# Editing a nanobody against a Cytophagales receiver domain protein

The target is the Cyclic-phosphate processing Receiver domain-containing protein from Cytophagales.

Target sequence: MTNYKLYIDDIRTPKTSGWVVVRSFDEFVYTIKRKGIPSEISFDHDLGWDYINNQEMKSGYDCAKWLVENDILIQNFNVHSANPVGAKNISCLLENFIRFKEKYEYA

Starting nanobody, numbered sequentially along the chain: QLQLVESGGGLVQAGGSMRLSCAASGFTFPRSMGWHRQAPGKQRELVAKINAIGTKYDDSVKGRFTISRDNTKNTVYLQMNSLKVEDTAVYYCAALGIEDYLLGPYWGQGTQVTVSS

Here is the predicted structure of the unmutated complex.
């Protein structure tokens, strides 16, 4: 039983207190593995550029995809990204996963 | 595309053991995978699942079955010990995936496990 709120953003910090802040996909995954499933997640989409491999860093959408692919249900979330396409993609994926889990009654 | 192939089923006497394998192709990362079973005349039910943070078992198999994974082979195993006649069922491997923006469970074709008394 771990009750914490998780905020993923490569630069920004939440204006309110009580959040665990992570700065990358790798930190997001690591934190959930160590602390357990958070009660709430606030997502950014754009998490910066990987200058070593000359590509975008894994995004907030990749974080949401990882949750779904690992069967981790987060019912309380918001997206604080200014990227409207990224924000919609995250929201739609997680809302669809919630509906999927409502239809399949298994532990 | 995304494909799950079960193997290892067959006939076994009660009290015996059997190991099922599920090879996943089209997946490049570890993910949630699991085993379900369907006995004749019954609905498909979860047996065991494994993801990045742990494992979960149905109460009827706890202590007798063990799910495990080899990430280098993208293969999930179900070790079944102390088998009972009521474990007789078709066992299906399952995974969650996103293809063409659609979330869905992906199922294998199933492998029959028959436990004789």
């Amino acid at each position: 039983m771990t009750n914490y709120k998780l905020y993923i953003d490569d630069i920004r910090t939440p204006k309110t207190s009580g959040w665990v802040v992570v700065r990358s996909f790798d930190e997001f995954v690591y934190t959930i593995k160590r602390k357990g499933i958070p009660s709430e997640i606030s997502f950014d989409h754009d998490l910066g550029w990987d200058y070593i491999n000359n590509q975008e860093m894994k995004s907030g959408y990749d974080c949401a995809k990882w949750l779904v692919e690992n069967d981790i249900l987060i019912q309380n979330f918001n997206v604080h990204s200014a990227n409207p396409v990224g924000a919609k993609n995250i929201s739609c994926l997680l809302e669809n996963f919630i509906r999927f889990k409502e239809k399949y009654e298994y532990a | 595309q995304l494909q799950l192939v079960e193997s290892g089923g067959g006939l076994v006497q009660a009290g015996g053991s059997m190991r099922l394998s599920c090879a996943a192709s089209g997946f490049t990362f570890p993910r949630s995978m699991g085993w379900h079973r369907q006995a004749p005349g019954k609905q498909r039910e979860l047996v065991a699942k494994i993801n990045a943070i742990g494992t979960k078992y149905d109460d009827s198999v706890k202590g007798r079955f063990t799910i495990s994974r080899d990430n280098t082979k993208n293969t999930v195993y179900l070790q079944m010990n102390s088998l009972k006649v009521e474990d007789t069922a078709v066992y299906y491997c399952a995974a969650l995936g996103i293809e063409d923006y659609l979330l869905g469970p992906y199922w294998g074709q199933g492998t029959q496990v028959t436990v004789s008394s």

All structures and effects on binding described here are computed predictions, not measurements.

## 1. What does L96S/L103W do to the starting design?

Result: Computed binding goes down sharply, and the starting design remains the baseline.

Both leucines sit in the binder's CDR3 loop and rest against the target's F97 and F100. The mutant cannot be placed reliably on the target, so its contacts are unknown. Plausibly, serine offers this aromatic patch too little nonpolar surface, while tryptophan is too bulky.

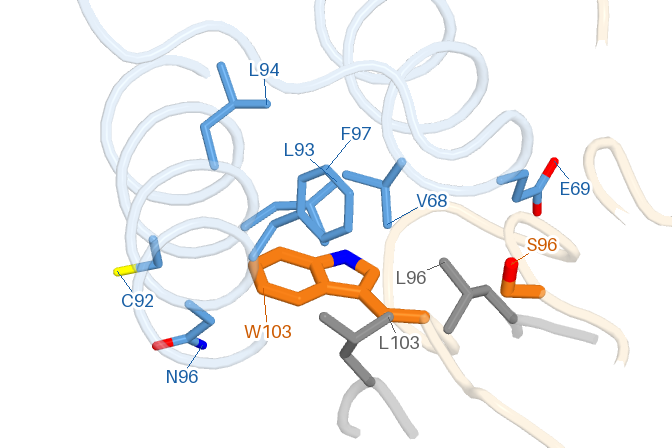
L96S/L103W laid onto the baseline pose near target V68, L93 and F97, with old side chains gray, new ones orange and target residues blue. Here and below, any dashes link polar atoms that lie close in one sampled model; the text follows the consensus of the predictions, so the two can differ.

## 2. How does R31K/A52R fare?

Result: This mutant is predicted to bind far worse and is dropped.

In the baseline, R31 in CDR1 forms a salt bridge with target E69, and A52 in CDR2 lies against target W66. No dependable binding geometry emerges after the edits. Lysine keeps the charge but has less reach, and arginine may not fit where alanine did.

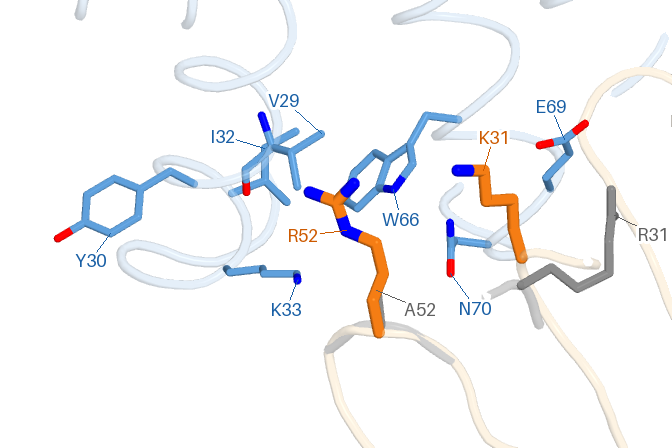
R31K/A52R superimposed on the baseline pose beside target W66, E69 and N70.

## 3. What happens with L103V/G104S?

Result: The modelled interface improves greatly, making this mutant the baseline.

Valine keeps leucine's contacts with target V68, F97 and F100, while the new serine only grazes F100. Nearby in CDR3, binder Y101 gains contact with target Y61 and a hydrogen bond to N89. The shorter side chain at 103 may let the loop settle closer, though replacing a flexible glycine could also help.

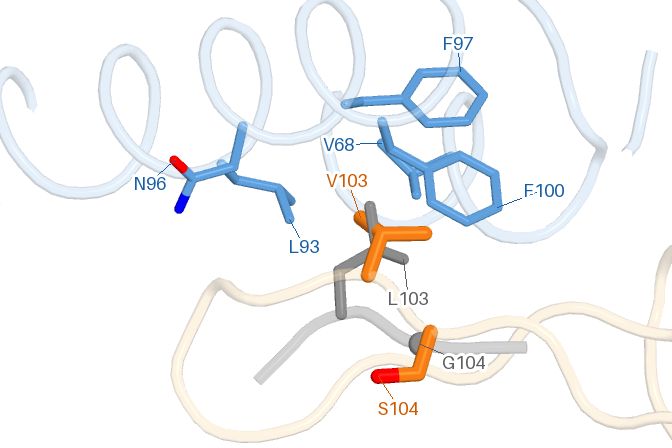
L103V/G104S with target V68, L93, N96, F97 and F100.

## 4. What is the effect of K49Y/P105W?

Result: Computed binding goes down, so neither edit is kept.

K49 in CDR2 forms a salt bridge with target D71, although it also sits near the positive target K101. Tyrosine gives up that bridge and hardly reaches D71. In CDR3, W105 retains proline's contact with target F100 and adds target Y106. The lost charge pair may outweigh that extra surface.

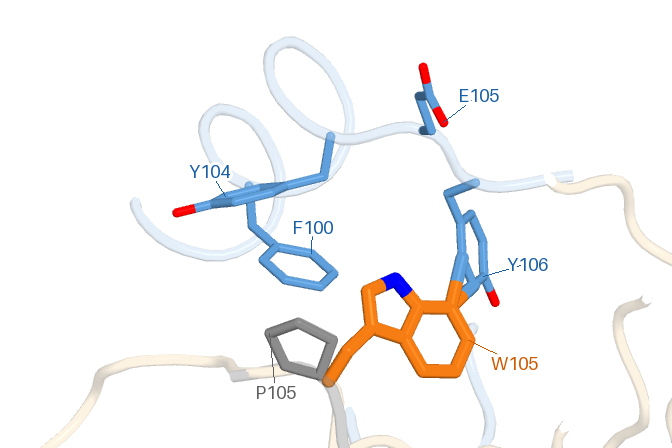
P105W beside target F100, Y104 and Y106.

## 5. Where does L96I/Y101T lead?

Result: The mutant is predicted to bind better, and both CDR3 edits carry forward.

I96 touches the same target residues as leucine did. T101 gives up tyrosine's contact with target Y61 and hydrogen bond to N89, but lies against N89, C92 and now L93. The backbone of binder D100 gains a hydrogen bond to Y61, and binder V103 reaches target N96, suggesting a snugger loop.

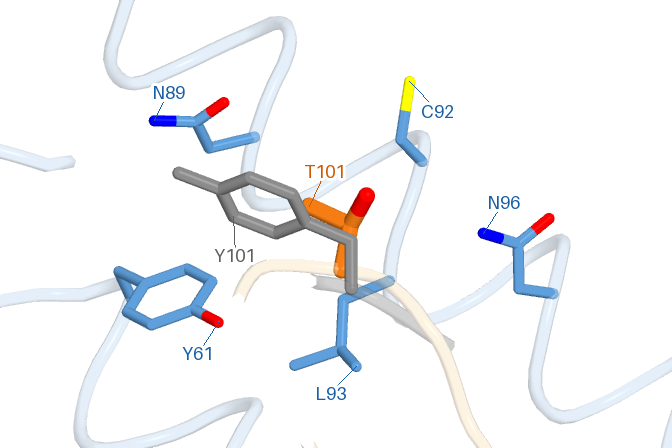
Y101T among target Y61, N89, C92, L93 and N96.

## 6. What does A52G/Y106G change?

Result: The modelled interface deteriorates badly, and the baseline stands.

The contacts do not explain this. G52 in CDR2 keeps the backbone hydrogen bond to target N70, and binder position 106 in CDR3 has no consistent target contact before or after. Two new glycines might leave the loops too flexible.

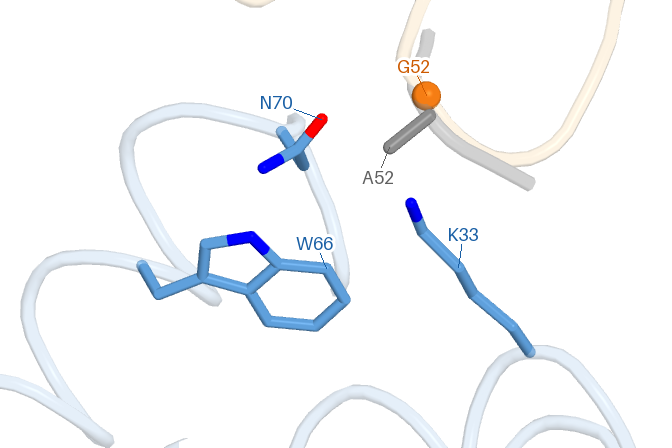
A52G near target K33, W66 and N70.

## 7. How does T101Y/V103W compare?

Result: Computed binding falls steeply, and the pair is discarded.

In CDR3, tyrosine regains its hydrogen bond to target N89 but loses the backbone bond to N96. Tryptophan keeps valine's partners and adds hydrogen bonds to N96. Meanwhile, binder I96 loses target F100, and binder D100 loses its bond to Y61. The large rings appear to make local contacts at the expense of the whole loop's fit.

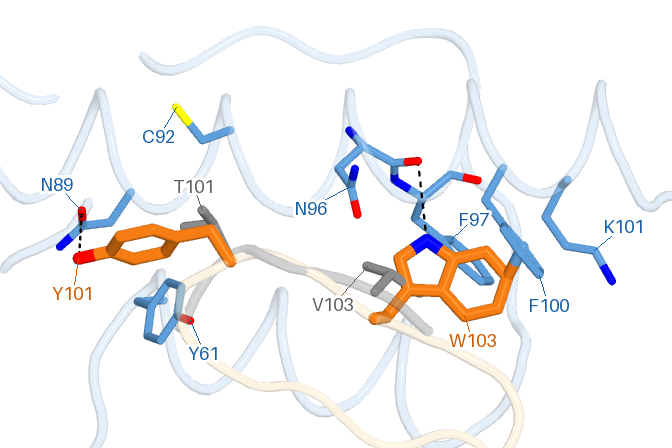
T101Y/V103W with target Y61, N89, N96, F97 and F100.

## 8. What comes of V103L/S104Y?

Result: This one is predicted to bind worse, leaving the baseline in place.

Leucine meets the same target residues as valine, and tyrosine, like serine, only brushes target F100. These contacts offer no explanation, although the outcome agrees with mutant 3 in hinting that valine suits this part of CDR3.

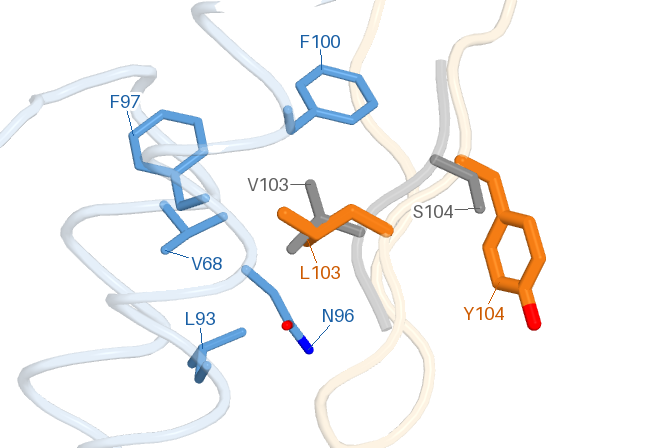
V103L/S104Y beside target V68, N96, F97 and F100.

## 9. What does S32F/I96D do?

Result: Computed binding drops a long way, and both edits are set aside.

Aspartate at 96 in CDR3 puts a negative charge beside the target's negative D71 and loses contact with target F97 and Y106. In CDR1, F32 preserves the backbone hydrogen bond with target E69 and adds contact with D71. Repulsion and lost nonpolar packing are likely costs, though the phenylalanine's bulk may contribute.

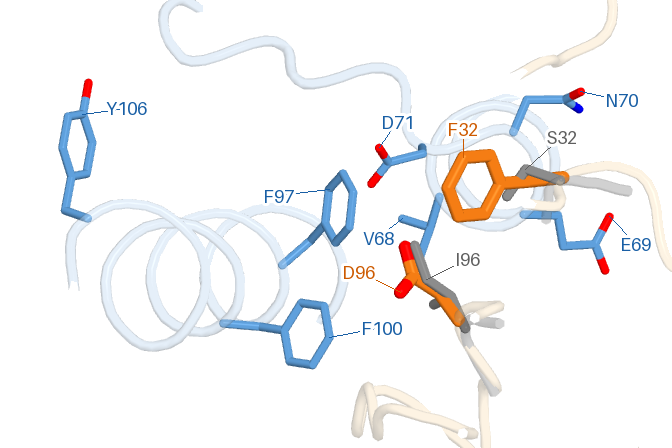
S32F/I96D near target E69, N70, D71, F97 and F100.

## 10. How about T101D/V103W?

Result: The modelled interface deteriorates severely, so the baseline is unchanged.

In CDR3, aspartate hydrogen-bonds to target Y61 but abandons threonine's contacts along the helix from N89 to N96. Tryptophan stays on the aromatic patch, yet binder I96 loses target F100 and binder D100 loses Y61. The same losses in mutant 7 suggest that W103 displaces its neighbours.

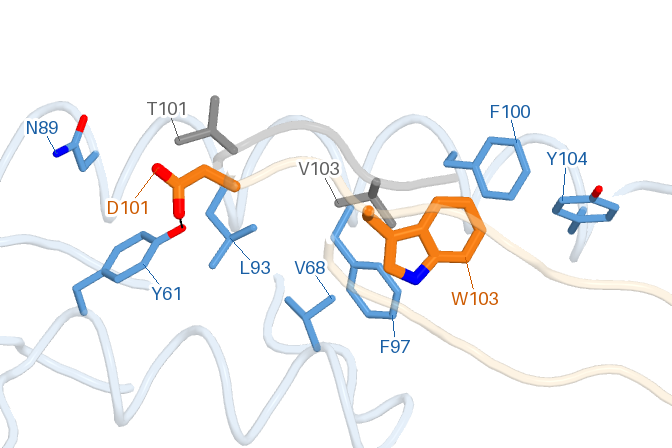
T101D/V103W with target Y61, N89, L93, F97 and F100.

## 11. What follows from I53D/V103T?

Result: The mutant is predicted to bind much worse and is not retained.

In the baseline, I53 in CDR2 nestles against target K33, I37 and I72, while V103 in CDR3 covers V68, F97 and F100. The mutant has no trustworthy docked position. Both edits bring polar groups to largely greasy surfaces, where shedding water would probably be costly.

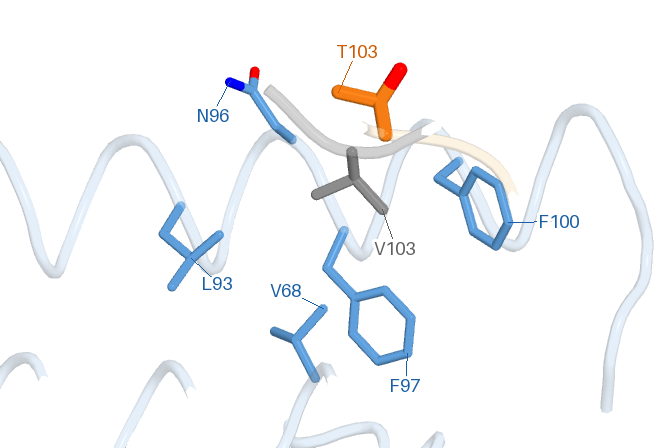
V103T overlaid on the baseline pose near target V68, F97 and F100.

## 12. How does S32T/A52V turn out?

Result: Computed binding goes down, and the baseline holds.

T32 in CDR1 keeps serine's hydrogen bonds to target E69 but shifts its packing from N70 to D71. V52 in CDR2 touches target W66 and N70, yet loses the backbone hydrogen bond to N70. Branched side chains may hold the binder's backbone away from this stretch.

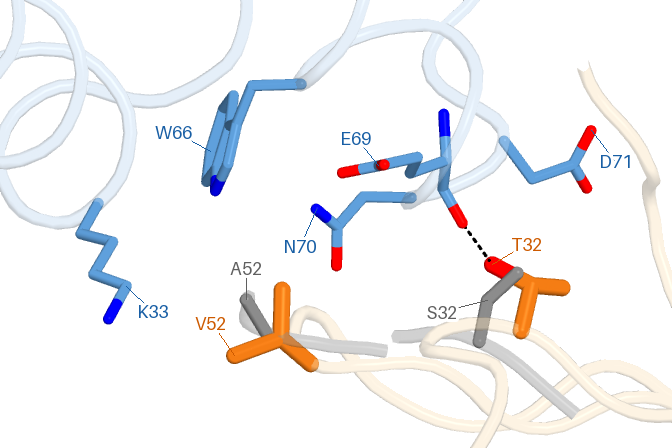
S32T/A52V beside target W66, E69, N70 and D71.

## 13. What happens with P30G/I53L?

Result: Computed binding is essentially unchanged, so the baseline is kept.

Leucine in CDR2 preserves isoleucine's contacts with target K33, I37 and I72 and adds I32. In CDR1, proline has no regular partner, and glycine merely skims target N70. Position 53 seems to accept either aliphatic shape.

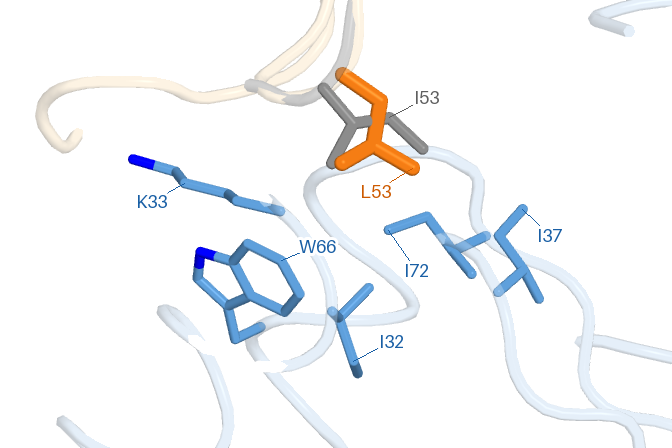
I53L among target I32, K33, I37 and I72.

## 14. What is the effect of I98Y/P105F?

Result: The modelled interface deteriorates, and neither CDR3 edit stays.

Tyrosine exchanges isoleucine's contact with target V68 for K65, E69 and L93, including a hydrogen bond to E69. Phenylalanine touches target F100 and Y104, as proline does. Losing the V68 contact or proline's rigidity may cost more than the new bond returns.

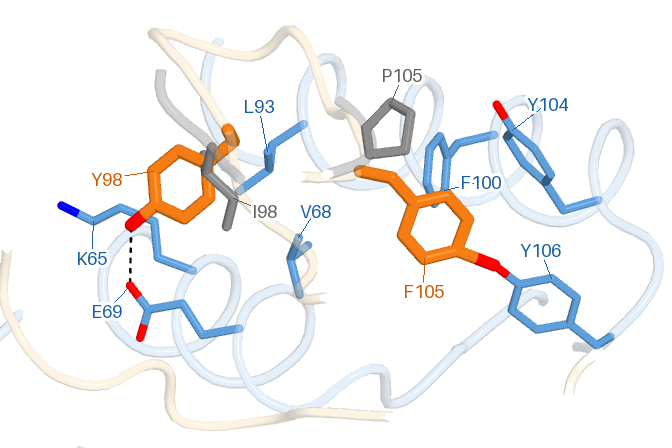
I98Y/P105F with target K65, V68, E69, F100 and Y104.

## 15. How does S32A/D100G fare?

Result: Computed binding goes up, and this mutant becomes the baseline.

Alanine in CDR1 loses serine's side-chain hydrogen bond to target E69, but keeps the backbone one and touches both N70 and D71. Glycine in CDR3 retains the backbone bond to target Y61. Both positions seem to work mainly through their backbones, which small residues may help to seat. Either edit could account for the gain.

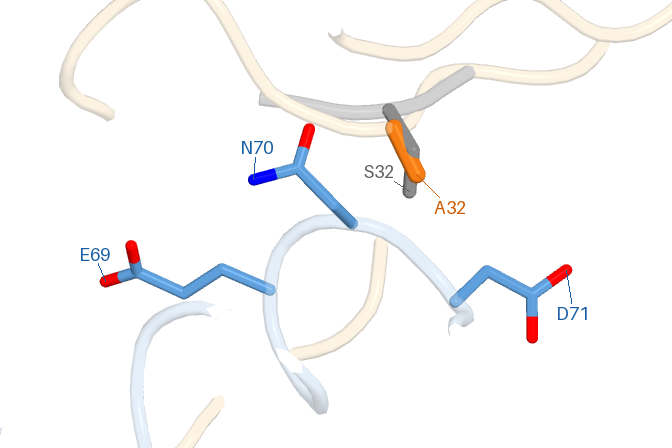
S32A next to target E69, N70 and D71.

## 16. What does I96V/T101Q change?

Result: The pair is predicted to bind worse and is left behind.

Valine is only one carbon smaller than isoleucine, but it loses target D71 and F97, keeping just F100. Further along CDR3, glutamine trades packing against target L93 for a hydrogen bond to its backbone. Both edits thin out nonpolar contact, which may explain the decline.

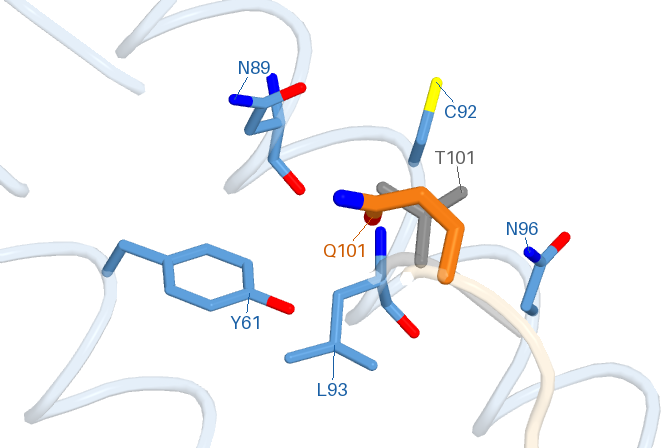
T101Q near target N89, C92, L93 and N96.

## 17. Where does R31K/I96R lead?

Result: Computed binding goes down heavily, and the baseline stays.

K31 in CDR1 touches target W66, E69 and N70 but lacks arginine's salt bridge to E69. R96 in CDR3 gains a salt bridge with target D71, yet leaves F97 and F100 and approaches the positive target K101. The new charge pair appears to be poor compensation for these changes.

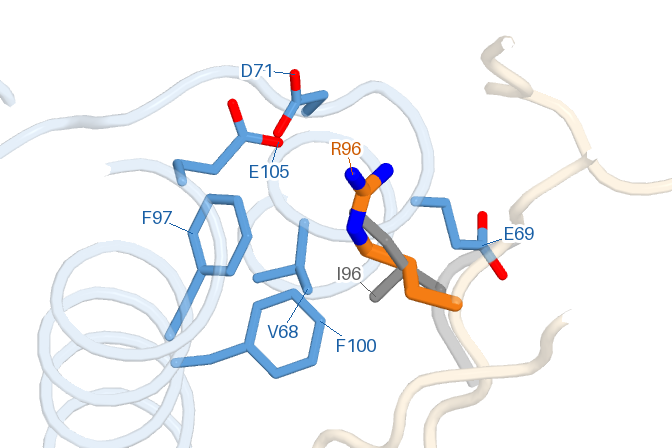
I96R with target V68, D71, F97 and F100.

## 18. What comes of A32Q/P105F?

Result: The modelled interface deteriorates markedly, so both edits are dropped.

Q32 in CDR1 keeps alanine's contacts with target E69, N70 and D71, and F105 in CDR3 keeps proline's with target F100 and Y104. That leaves the size of the loss unexplained. One possible clue is that binder R31 now lies near the like-charged target K58.

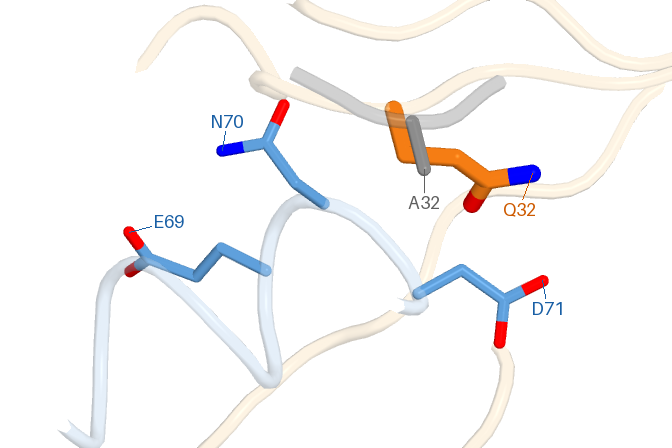
A32Q beside target E69, N70 and D71.

## 19. How does T28Y/T101H compare?

Result: This mutant is predicted to bind worse and is not adopted.

Histidine in CDR3 retains the backbone hydrogen bond to target N96 and contact with C92, but loses N89 and L93. In CDR1, position 28 gives up only a glancing contact with target E69. A poorer fit of histidine against the helix seems the likelier cause.

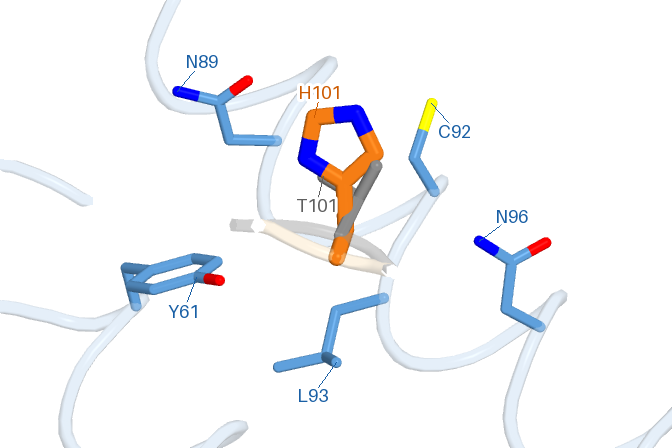
T101H among target N89, C92, L93 and N96.

## What does this target want from a binder?

The best design is mutant 15, which carries S32A/L96I/D100G/Y101T/L103V/G104S and is predicted to bind far better than the start.

Final sequence: QLQLVESGGGLVQAGGSMRLSCAASGFTFPRAMGWHRQAPGKQRELVAKINAIGTKYDDSVKGRFTISRDNTKNTVYLQMNSLKVEDTAVYYCAAIGIEGTLVSPYWGQGTQVTVSS

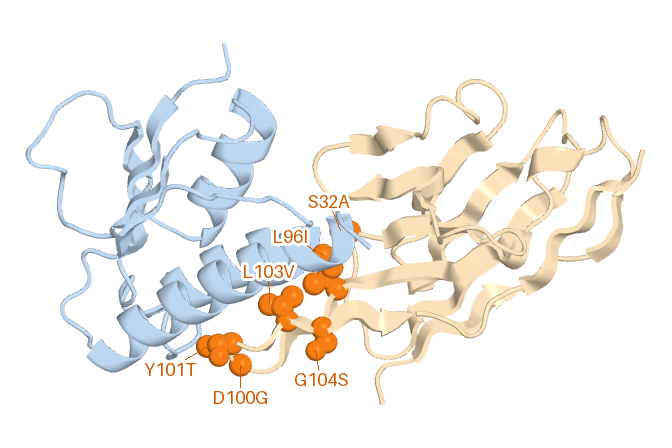
The final complex, with the target pale blue, the binder pale orange and side chains that differ from the start shown as orange spheres.

Because the edits come in pairs, preferences at single positions are inferences. The predictions favor medium-sized aliphatic side chains on the target's F97 and F100: isoleucine at binder position 96 and valine at 103. Binder I98 and P105 flank them, reaching target V68 and Y104 respectively. A compact threonine at 101 suits the target helix from N89 to N96, and glycine at 100 suffices for the backbone bond to target Y61.

Around target E69, N70 and D71, the predictions favor alanine at binder positions 32 and 52, both making backbone hydrogen bonds, with binder N51 also bonding to N70. They favor keeping binder R31 and K49 for salt bridges to E69 and D71, and isoleucine or leucine at 53 against target I72.

The models argue against polar or charged residues at binder positions 53, 96 and 103, tryptophan at 103, larger side chains at 32 and 52, and aromatic replacements for P105. Glycine is no general remedy, as A52G/Y106G shows. Several mutants gain a hydrogen bond or salt bridge and still lose computed binding, so preserving the fit of the loops appears to matter more than adding any one contact.